# Side-chain edits in a minibinder against a Streptomycetaceae DUF4314 domain-containing protein

Target sequence: MLLARVVQTCSGHPSQWDAWTADGQYLYLRYRHGEGCVERHPGPYTDTQETWDDGLSALVVEWDDGTERGVISLEDFLTASGRPALAPGASVSVGTGLGGR

Starting binder sequence: MKREEVEKKGFVAEAVEEGGIIFVDVFPKNERNPRILTLRAYKDKPNPKERFMKQFEKKKEEISKKYGISEEDLKEMVEIALKKFFQ

In silico complex, binder last:
């Protein structure tokens, strides 16, 4: 599972990213209170609020490191997750709004 | 960061806003893990309480069976935490 585009939506408490594979699969990435998770949401442009409300999001991976931390680098997040990795030439940027798009 | 919590029968329900998302977590009183239930809504979306309760209704039976808290107690904790958070 390779990420072609990653946008940081929150830098800490939580650490949060929107991510997409090359074929447009949206993934929601979050780290809060020592818990990391990666969620798959249906379709490339589905509103994450609606997928949460309807129970349509799917957990890809979840881990807990036993801390109360809410700050982690993207590199450390992806390493800890063990599943998604950056594709060569992936776009990584900082967003200006709330996540979930 | 606004944070509200409610304790009932060895569990805590906590409502907190982090990163523009309002989280409602339920977890054992003496430790934050496992988070037996997590509900989420963006603070800027309309009708957040209704969205939380919609998510709750889909998850309540599974959580109650797995962790031994009644659906009724779980609902009360979530509703009180939300009421306090949104005042």

The site on the target, a DUF4314 domain-containing protein, had two main parts. One was a strand surface where Arg30 and Arg32 lay among the acidic residues Glu35, Glu39 and Asp64. The other was a helical stretch presenting Thr48, Gln49, Trp52, Asp53 and Asp54. The 87-residue minibinder met them with its strands, adjoining loops and first helix.

All structures were generated by a model, and the effects on binding were computed from them rather than measured. Each round edited the working design, meaning the best binder up to that point, and was compared with it.

## Round 1. Arg40Ile

Arg40Ile, in the binder's fourth strand, was predicted to weaken binding greatly. The arginine had formed a salt bridge with target Glu39, rested against Trp52 and made a backbone hydrogen bond to Gln49, although it lay near the target's positive Arg30. With isoleucine, the model could not place the binder reliably. A short, branched hydrocarbon cannot replace the salt bridge, which may explain the loss.

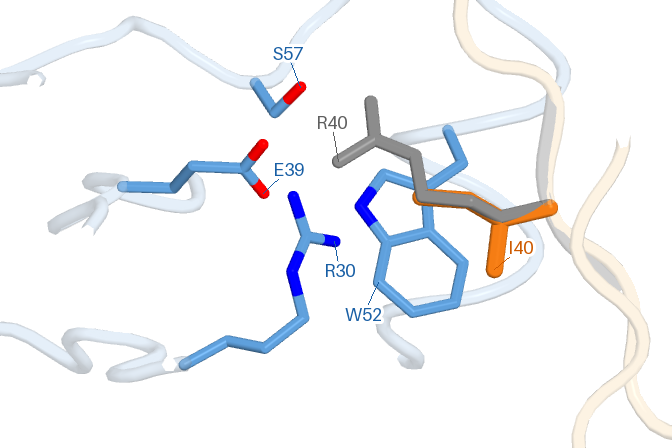
Arg40Ile overlaid on the earlier pose, with the old side chain in gray, the new one in orange and target Arg30, Glu39, Trp52 and Ser57 in blue. Each close-up shows one of several predicted models, with close polar atoms joined by dashes; the text follows the consensus of the predictions, so the two can differ.

## Round 2. Arg40Leu

The predicted effect of Arg40Leu was also strongly negative, and no dependable binding mode emerged. Leucine branches farther from the backbone than isoleucine, so the position of the branch was probably not the main problem. Both lack the reach and charge that had let arginine span target Trp52 and Glu39.

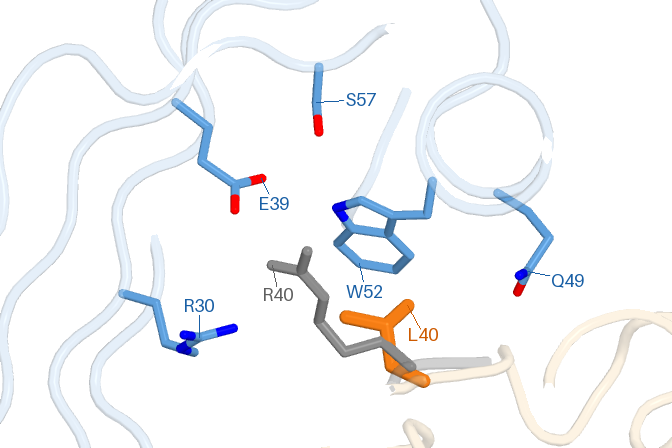
Arg40Leu superimposed on the earlier pose, beside target Arg30, Glu39, Gln49 and Trp52.

## Round 3. Arg40Pro, Tyr42Trp and Lys45Asn

The variant combining Arg40Pro, Tyr42Trp and Lys45Asn was predicted to bind far worse. Binder Tyr42, on the fourth strand, had hydrogen-bonded to target Thr48 and lain against Gln49 and Trp52, while Lys45 in the next binder loop had paired with target Asp47. The new placement was uncertain. Proline removes the arginine's charge and tends to disrupt strands, but its share of the loss could not be separated from the others.

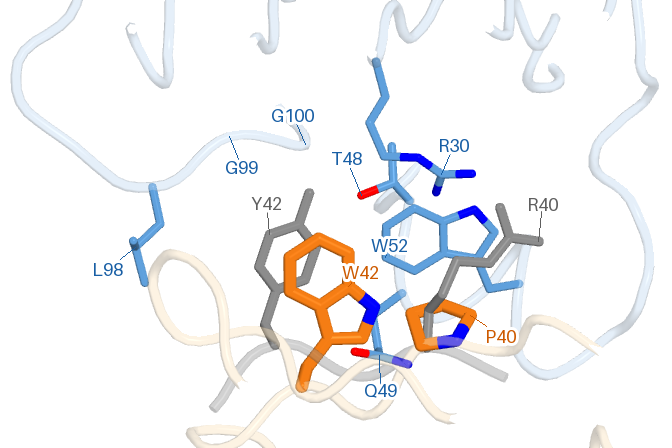
Tyr42Trp and Arg40Pro overlaid on the earlier pose, near target Arg30, Thr48, Gln49 and Trp52.

## Round 4. Phe23Trp, Lys54Val and Gln55His

Together, Phe23Trp, Lys54Val and Gln55His were predicted to destabilize the complex. Phe23, on the binder's third strand, had lain against target Arg30 and Arg32. In the binder's first helix, Lys54 had formed a salt bridge with target Asp54, and Gln55 had touched target Trp52 and hydrogen-bonded to Asp53. The variant had no reliable arrangement, so either a poorer match to these acids or crowding by the larger ring could have been responsible.

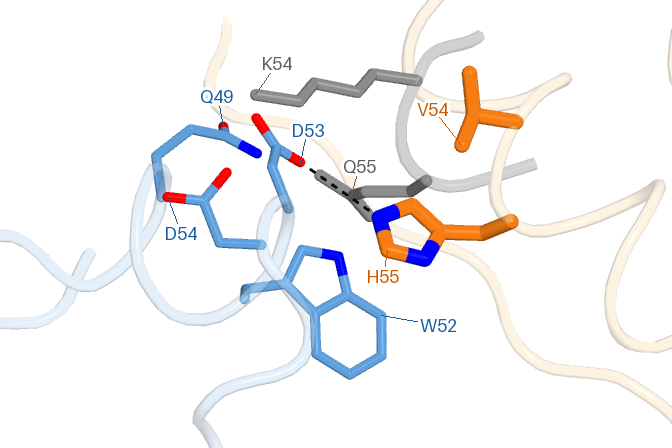
Gln55His and Lys54Val with target Gln49, Trp52, Asp53 and Asp54.

## Round 5. Lys58Ala

Lys58Ala, in the first helix, left predicted binding about the same and was not retained. The lysine had touched target Asp54 without forming a salt bridge, whereas alanine made no lasting contact. Binder Tyr42 also stopped packing against target Gly99. Both contacts appeared dispensable.

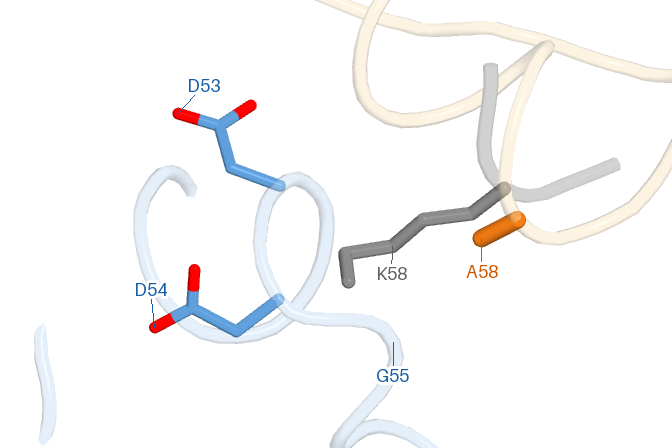
Lys58Ala with target Asp53, Asp54 and Gly55.

## Round 6. Glu18Tyr

Glu18Tyr, on the second strand, was predicted to weaken binding severely. The glutamate had formed a salt bridge with target Arg32 and a hydrogen bond with His33. The tyrosine variant found no convincing position, suggesting that a bulky neutral ring could not stand in for a carboxylate beside this arginine.

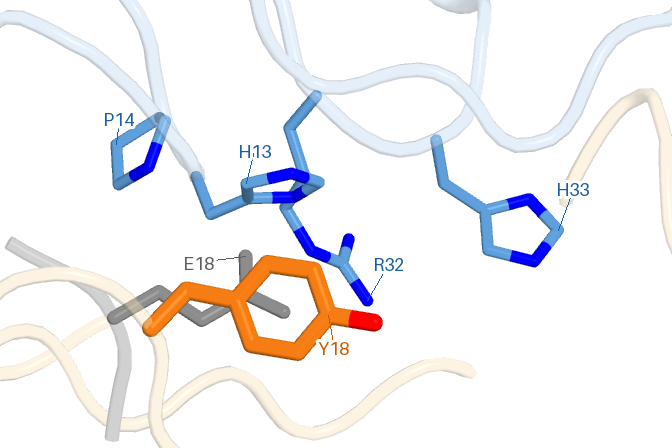
Glu18Tyr with target His13, Pro14, Arg32 and His33.

## Round 7. Arg40Met, Tyr42Lys and Arg51Tyr

Arg40Met, Tyr42Lys and Arg51Tyr had a negative predicted effect as a group. Arg51, in the binder's first helix, had lain against target Gln49 and formed a salt bridge with Asp53. The edits therefore removed the charged partners of both target Glu39 and Asp53, along with the ring beside Trp52. The resulting interface was too uncertain to apportion the loss.

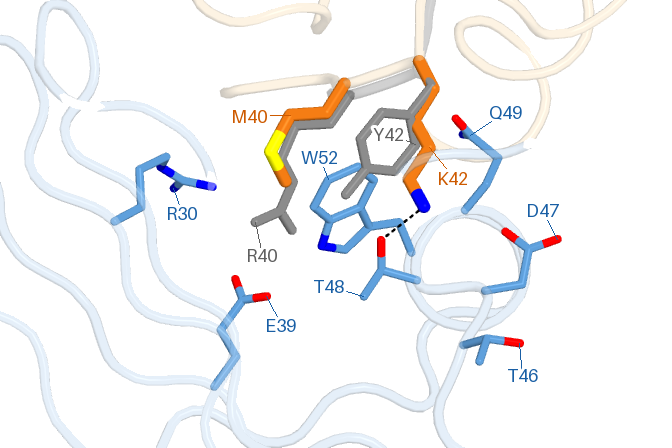
Tyr42Lys and Arg40Met with target Arg30, Glu39, Asp47, Gln49 and Trp52.

## Round 8. Arg51Glu

With Arg51Glu alone, the design was predicted to bind much worse. The edit put an acid where arginine had paired with target Asp53, and the binder no longer settled into a clear orientation. Loss of that pairing, compounded by repulsion from the acidic target helix, was a likely cause.

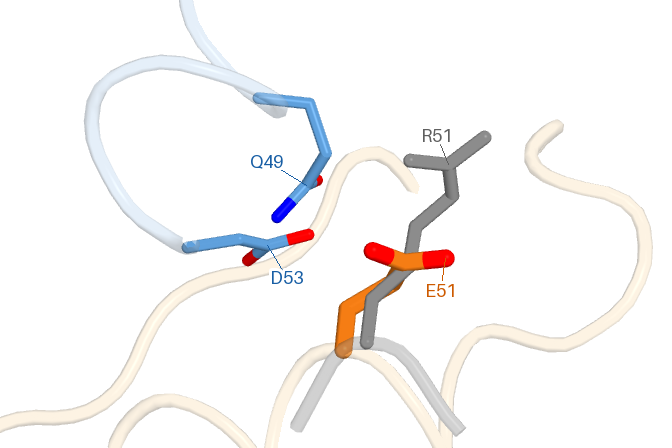
Arg51Glu with target Gln49 and Asp53.

## Round 9. Phe23Tyr

The predicted effect of Phe23Tyr was roughly neutral, so phenylalanine stayed. Tyrosine lay against target Arg30 and Arg32 as before, and its hydroxyl gained no hydrogen bond to the target. Elsewhere, binder Arg35 shifted its packing from target Glu35 to His33, and binder Tyr42 ceased packing against target Gly99. Either ring seemed adequate beside the two arginines.

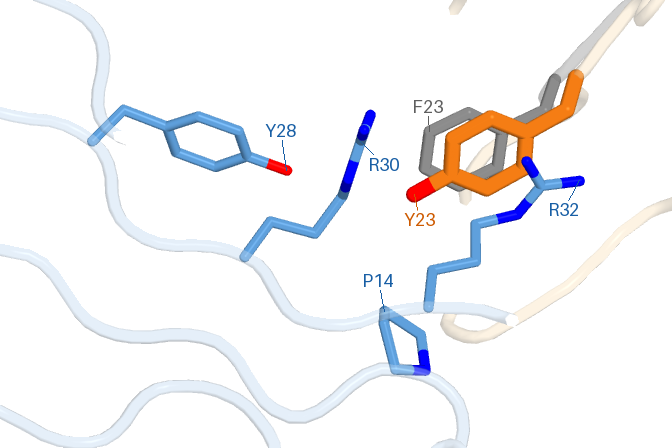
Phe23Tyr with target Pro14, Tyr28, Arg30 and Arg32.

## Round 10. Tyr42Lys

Tyr42Lys by itself was predicted to leave binding essentially unchanged and was not adopted. Lysine preserved the hydrogen bond to target Thr48, the backbone bond to Gln49 and the packing against Gln49 and Trp52. It gave up contacts with target Gly99 and Gly100 but gained a salt bridge with Asp47, apparently an even exchange. This suggested that the loss in round 7 owed more to replacing the two arginines.

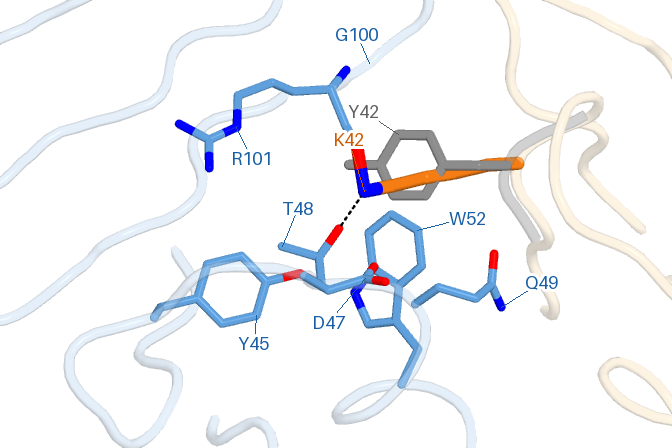
Tyr42Lys with target Asp47, Thr48, Gln49 and Trp52.

## Round 11. Asn33Lys

The loop edit Asn33Lys was predicted to strengthen binding and entered the working design. Asparagine had hydrogen-bonded to target Asp64. Lysine formed a salt bridge with that residue and hydrogen-bonded to the backbone of target His33 and Thr67. Its longer, charged side chain probably suited this group of oxygen atoms better.

Nearby, binder Arg35 replaced binder Arg32 as the partner of target Glu68 and came against target His33. Hydrogen bonds were lost from binder Glu18 to target His33 and from binder Tyr42 to target Gly99.

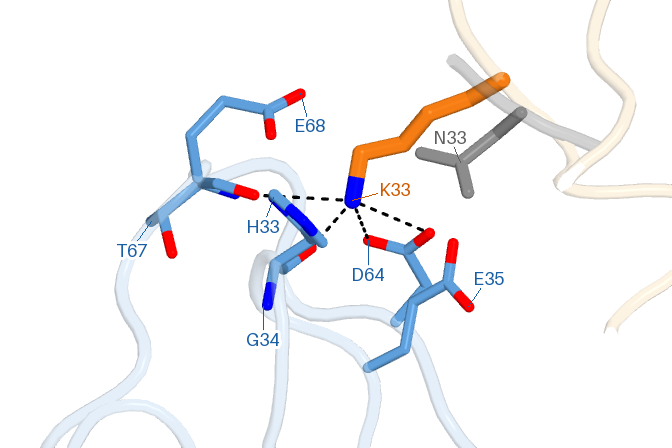
Asn33Lys with target His33, Glu35, Asp64, Thr67 and Glu68.

## Round 12. Asp25Tyr

Asp25Tyr, on the third strand, was predicted to destabilize the complex greatly. The aspartate had formed a salt bridge with target Arg32, and with tyrosine the binder could not be positioned with confidence. As in round 6, an aromatic ring was a poor substitute for an acid facing this arginine, although added bulk may have mattered alongside lost charge.

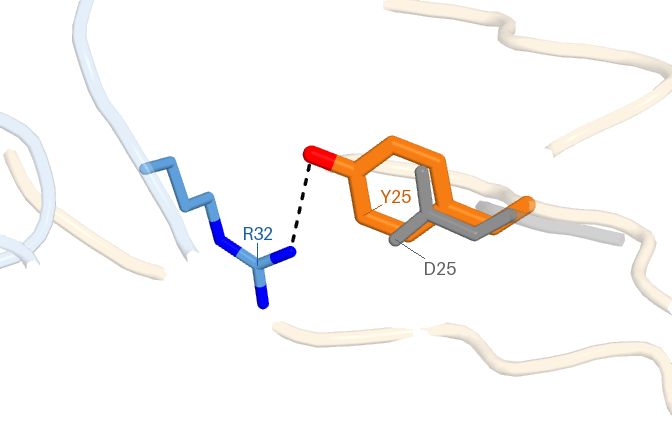
Asp25Tyr with target Arg32.

## Round 13. Arg35Ala, Lys49Glu and Ala81Ile

A strongly negative predicted effect followed Arg35Ala, Lys49Glu and Ala81Ile. Arg35, in a binder loop, had formed salt bridges with target Glu35 and Glu68 and touched His33, and alanine kept none of these contacts. New hydrogen bonds from binder Glu18 to target His33 and from binder Gly19 to target His13 did not compensate. The binder's helical positions 49 and 81 had no persistent target contact before or after. Arg35Ala was thus the likeliest cause, although the other edits could have affected the fold or overall charge.

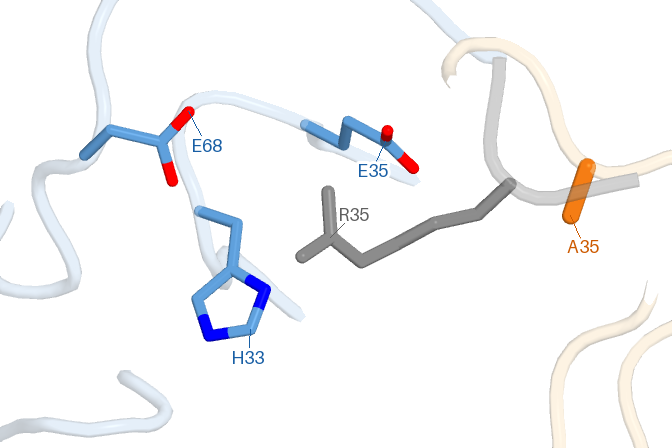
Arg35Ala with target His33, Glu35 and Glu68.

## Round 14. Phe27Tyr, Thr38Glu and Lys45Phe

The design with Phe27Tyr, Thr38Glu and Lys45Phe was predicted to bind better, and all three edits were carried forward. On the binder's fourth strand, Thr38 had only grazed target Arg30 and Arg32, whereas glutamate formed salt bridges with both. Binder Phe45 gave up the lysine's salt bridge with target Asp47, stayed against Gln49 and added packing with Arg101. Position 27, on the third strand, made no consistent target contact in either form.

Among the surrounding shifts, binder Phe23 lost contact with target Arg30, and binder Arg35 lost its pairing with target Glu68. The new salt bridges offered a plausible explanation for the gain, but no edit was tested alone.

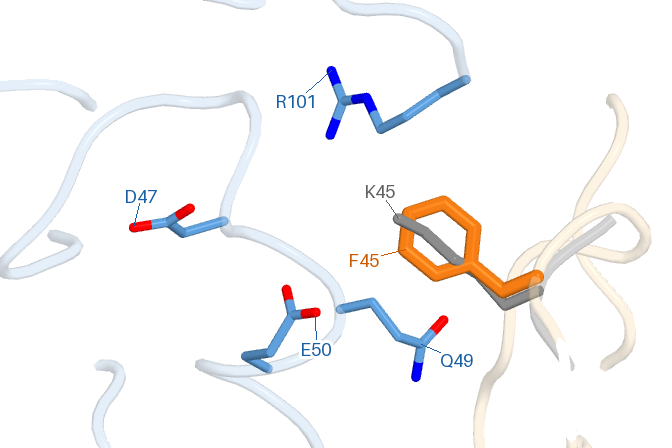
Lys45Phe with target Asp47, Gln49, Glu50 and Arg101.

## Round 15. Phe45Tyr

Phe45Tyr was predicted to weaken binding, so the working design kept phenylalanine. Tyrosine hydrogen-bonded to target Asp47 and lay against Asp47, Gln49 and Leu98, but both it and binder Tyr42 lost contact with target Arg101. The contacts did not clearly explain the result, though the new hydrogen bond may not have repaid the cost of removing water from the hydroxyl.

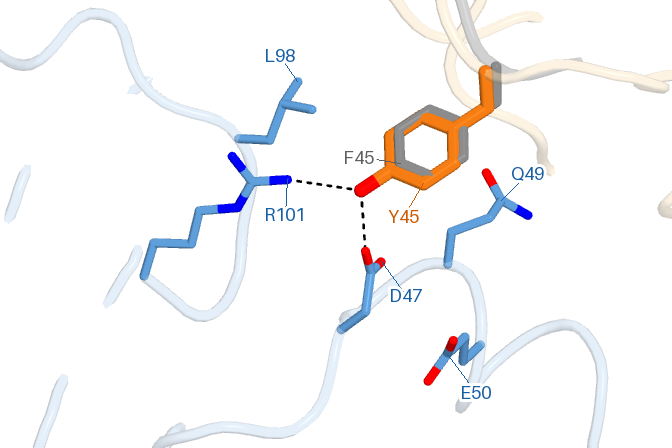
Phe45Tyr with target Asp47, Gln49, Leu98 and Arg101.

## Round 16. Arg40Asp

The Arg40Asp variant was predicted to bind far worse. Aspartate turned the like-charge approach to target Arg30 into a salt bridge and still touched Trp52, but the salt bridge with Glu39 and the backbone hydrogen bond to Gln49 disappeared. Binder Gln55 also stopped packing against target Asp53. Relieving an apparent repulsion seemed to be worth much less than the arginine's original contacts.

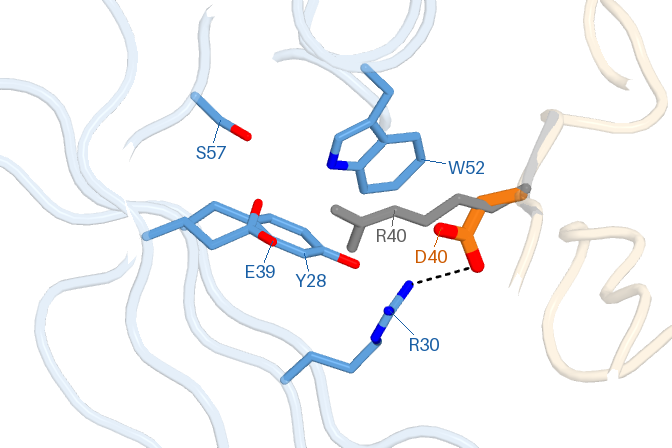
Arg40Asp with target Tyr28, Arg30, Glu39 and Trp52.

## Round 17. Arg40Trp

Arg40Trp was likewise predicted to destabilize the complex severely. Tryptophan kept the backbone hydrogen bond to target Gln49 and lay against Gln49 and Trp52, but it could not form the salt bridge with Glu39. Binder Tyr42 and Phe45 also lost some packing. Every replacement tried for Arg40 lacked its positive charge, which pointed to the pairing with target Glu39 as the common loss.

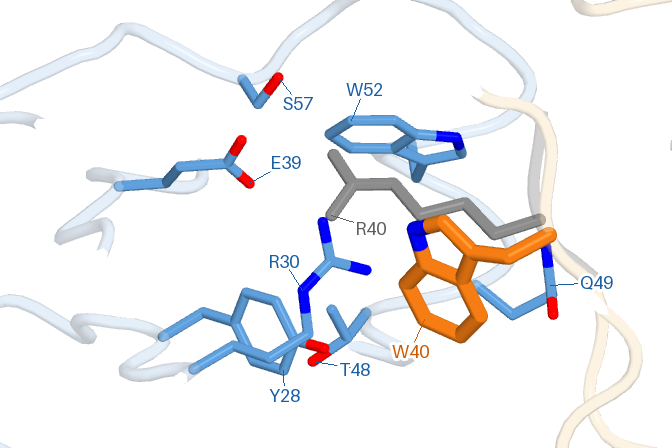
Arg40Trp with target Arg30, Glu39, Gln49 and Trp52.

## Round 18. Glu18Trp, Arg51Asp and Lys58Arg

The joint predicted effect of Glu18Trp, Arg51Asp and Lys58Arg was strongly negative, and the model produced no trustworthy complex. The first two edits removed salt-bridge partners of target Arg32 and Asp53, echoing rounds 6 and 8. Lys58Arg conserved the charge near target Asp54 at a position that had tolerated alanine, so it probably mattered least.

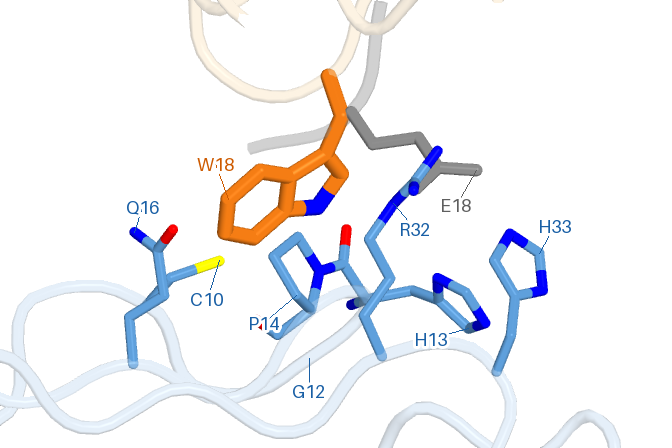
Glu18Trp overlaid on the earlier pose, near target His13, Pro14, Gln16, Arg32 and His33.

## Round 19. Ala41Val

Ala41Val, on the fourth strand, was predicted to stabilize the complex and was kept. Alanine had scarcely reached target Gln49, whereas valine packed against it. Binder Tyr42 gained contact with target Leu98, while it and binder Phe45 lost contact with target Arg101. Valine may have helped both by filling space beside the glutamine and through its preference for strand conformations.

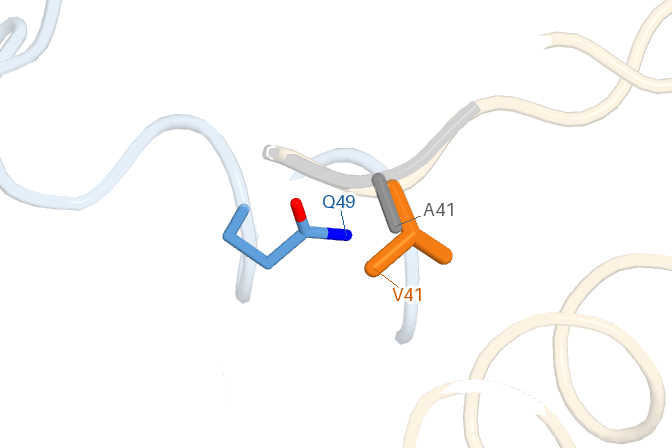
Ala41Val with target Gln49.

## The final design

The best design overall came from round 19 and carried Phe27Tyr, Asn33Lys, Thr38Glu, Ala41Val and Lys45Phe. It was predicted to bind far better than the starting design, with a confidently modelled interface.

Final binder sequence: MKREEVEKKGFVAEAVEEGGIIFVDVYPKNERKPRILELRVYKDFPNPKERFMKQFEKKKEEISKKYGISEEDLKEMVEIALKKFFQ

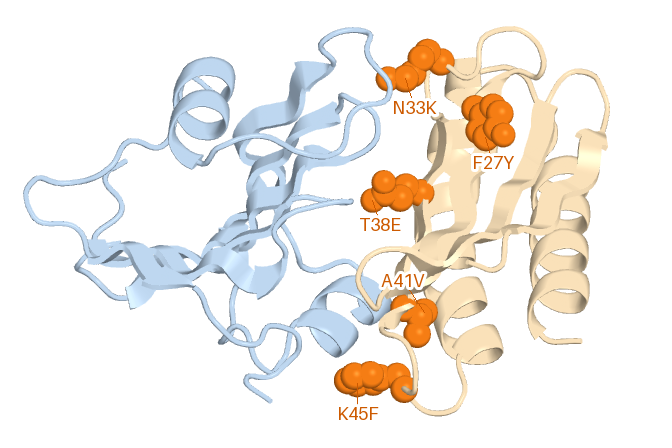
The final complex, with the target in pale blue, the binder in pale orange and the side chains that differ from the start as orange spheres.

## What the target wants from a binder

The predictions favored charges matched locally to each part of the site. Acids at binder positions 18, 25 and 38 surrounded target Arg32, with Glu38 also reaching target Arg30. Long, positive side chains suited the target's acids: lysine at binder position 33 for Asp64, and arginines at positions 35, 40 and 51 for Glu35, Glu39 and Asp53, respectively. Binder Lys54 and Gln55 also met the acidic helix, but were never tested individually.

Around target Gln49, the predictions favored valine over alanine at binder position 41 and phenylalanine over tyrosine at 45. Other binder positions were more tolerant: 23 accepted phenylalanine or tyrosine, 42 tyrosine or lysine, and 58 lysine or alanine. The predictions argued against aromatic replacements for binder Glu18 or Asp25, an acid at position 51, any tested substitute for Arg40 and, less certainly, shortening Arg35.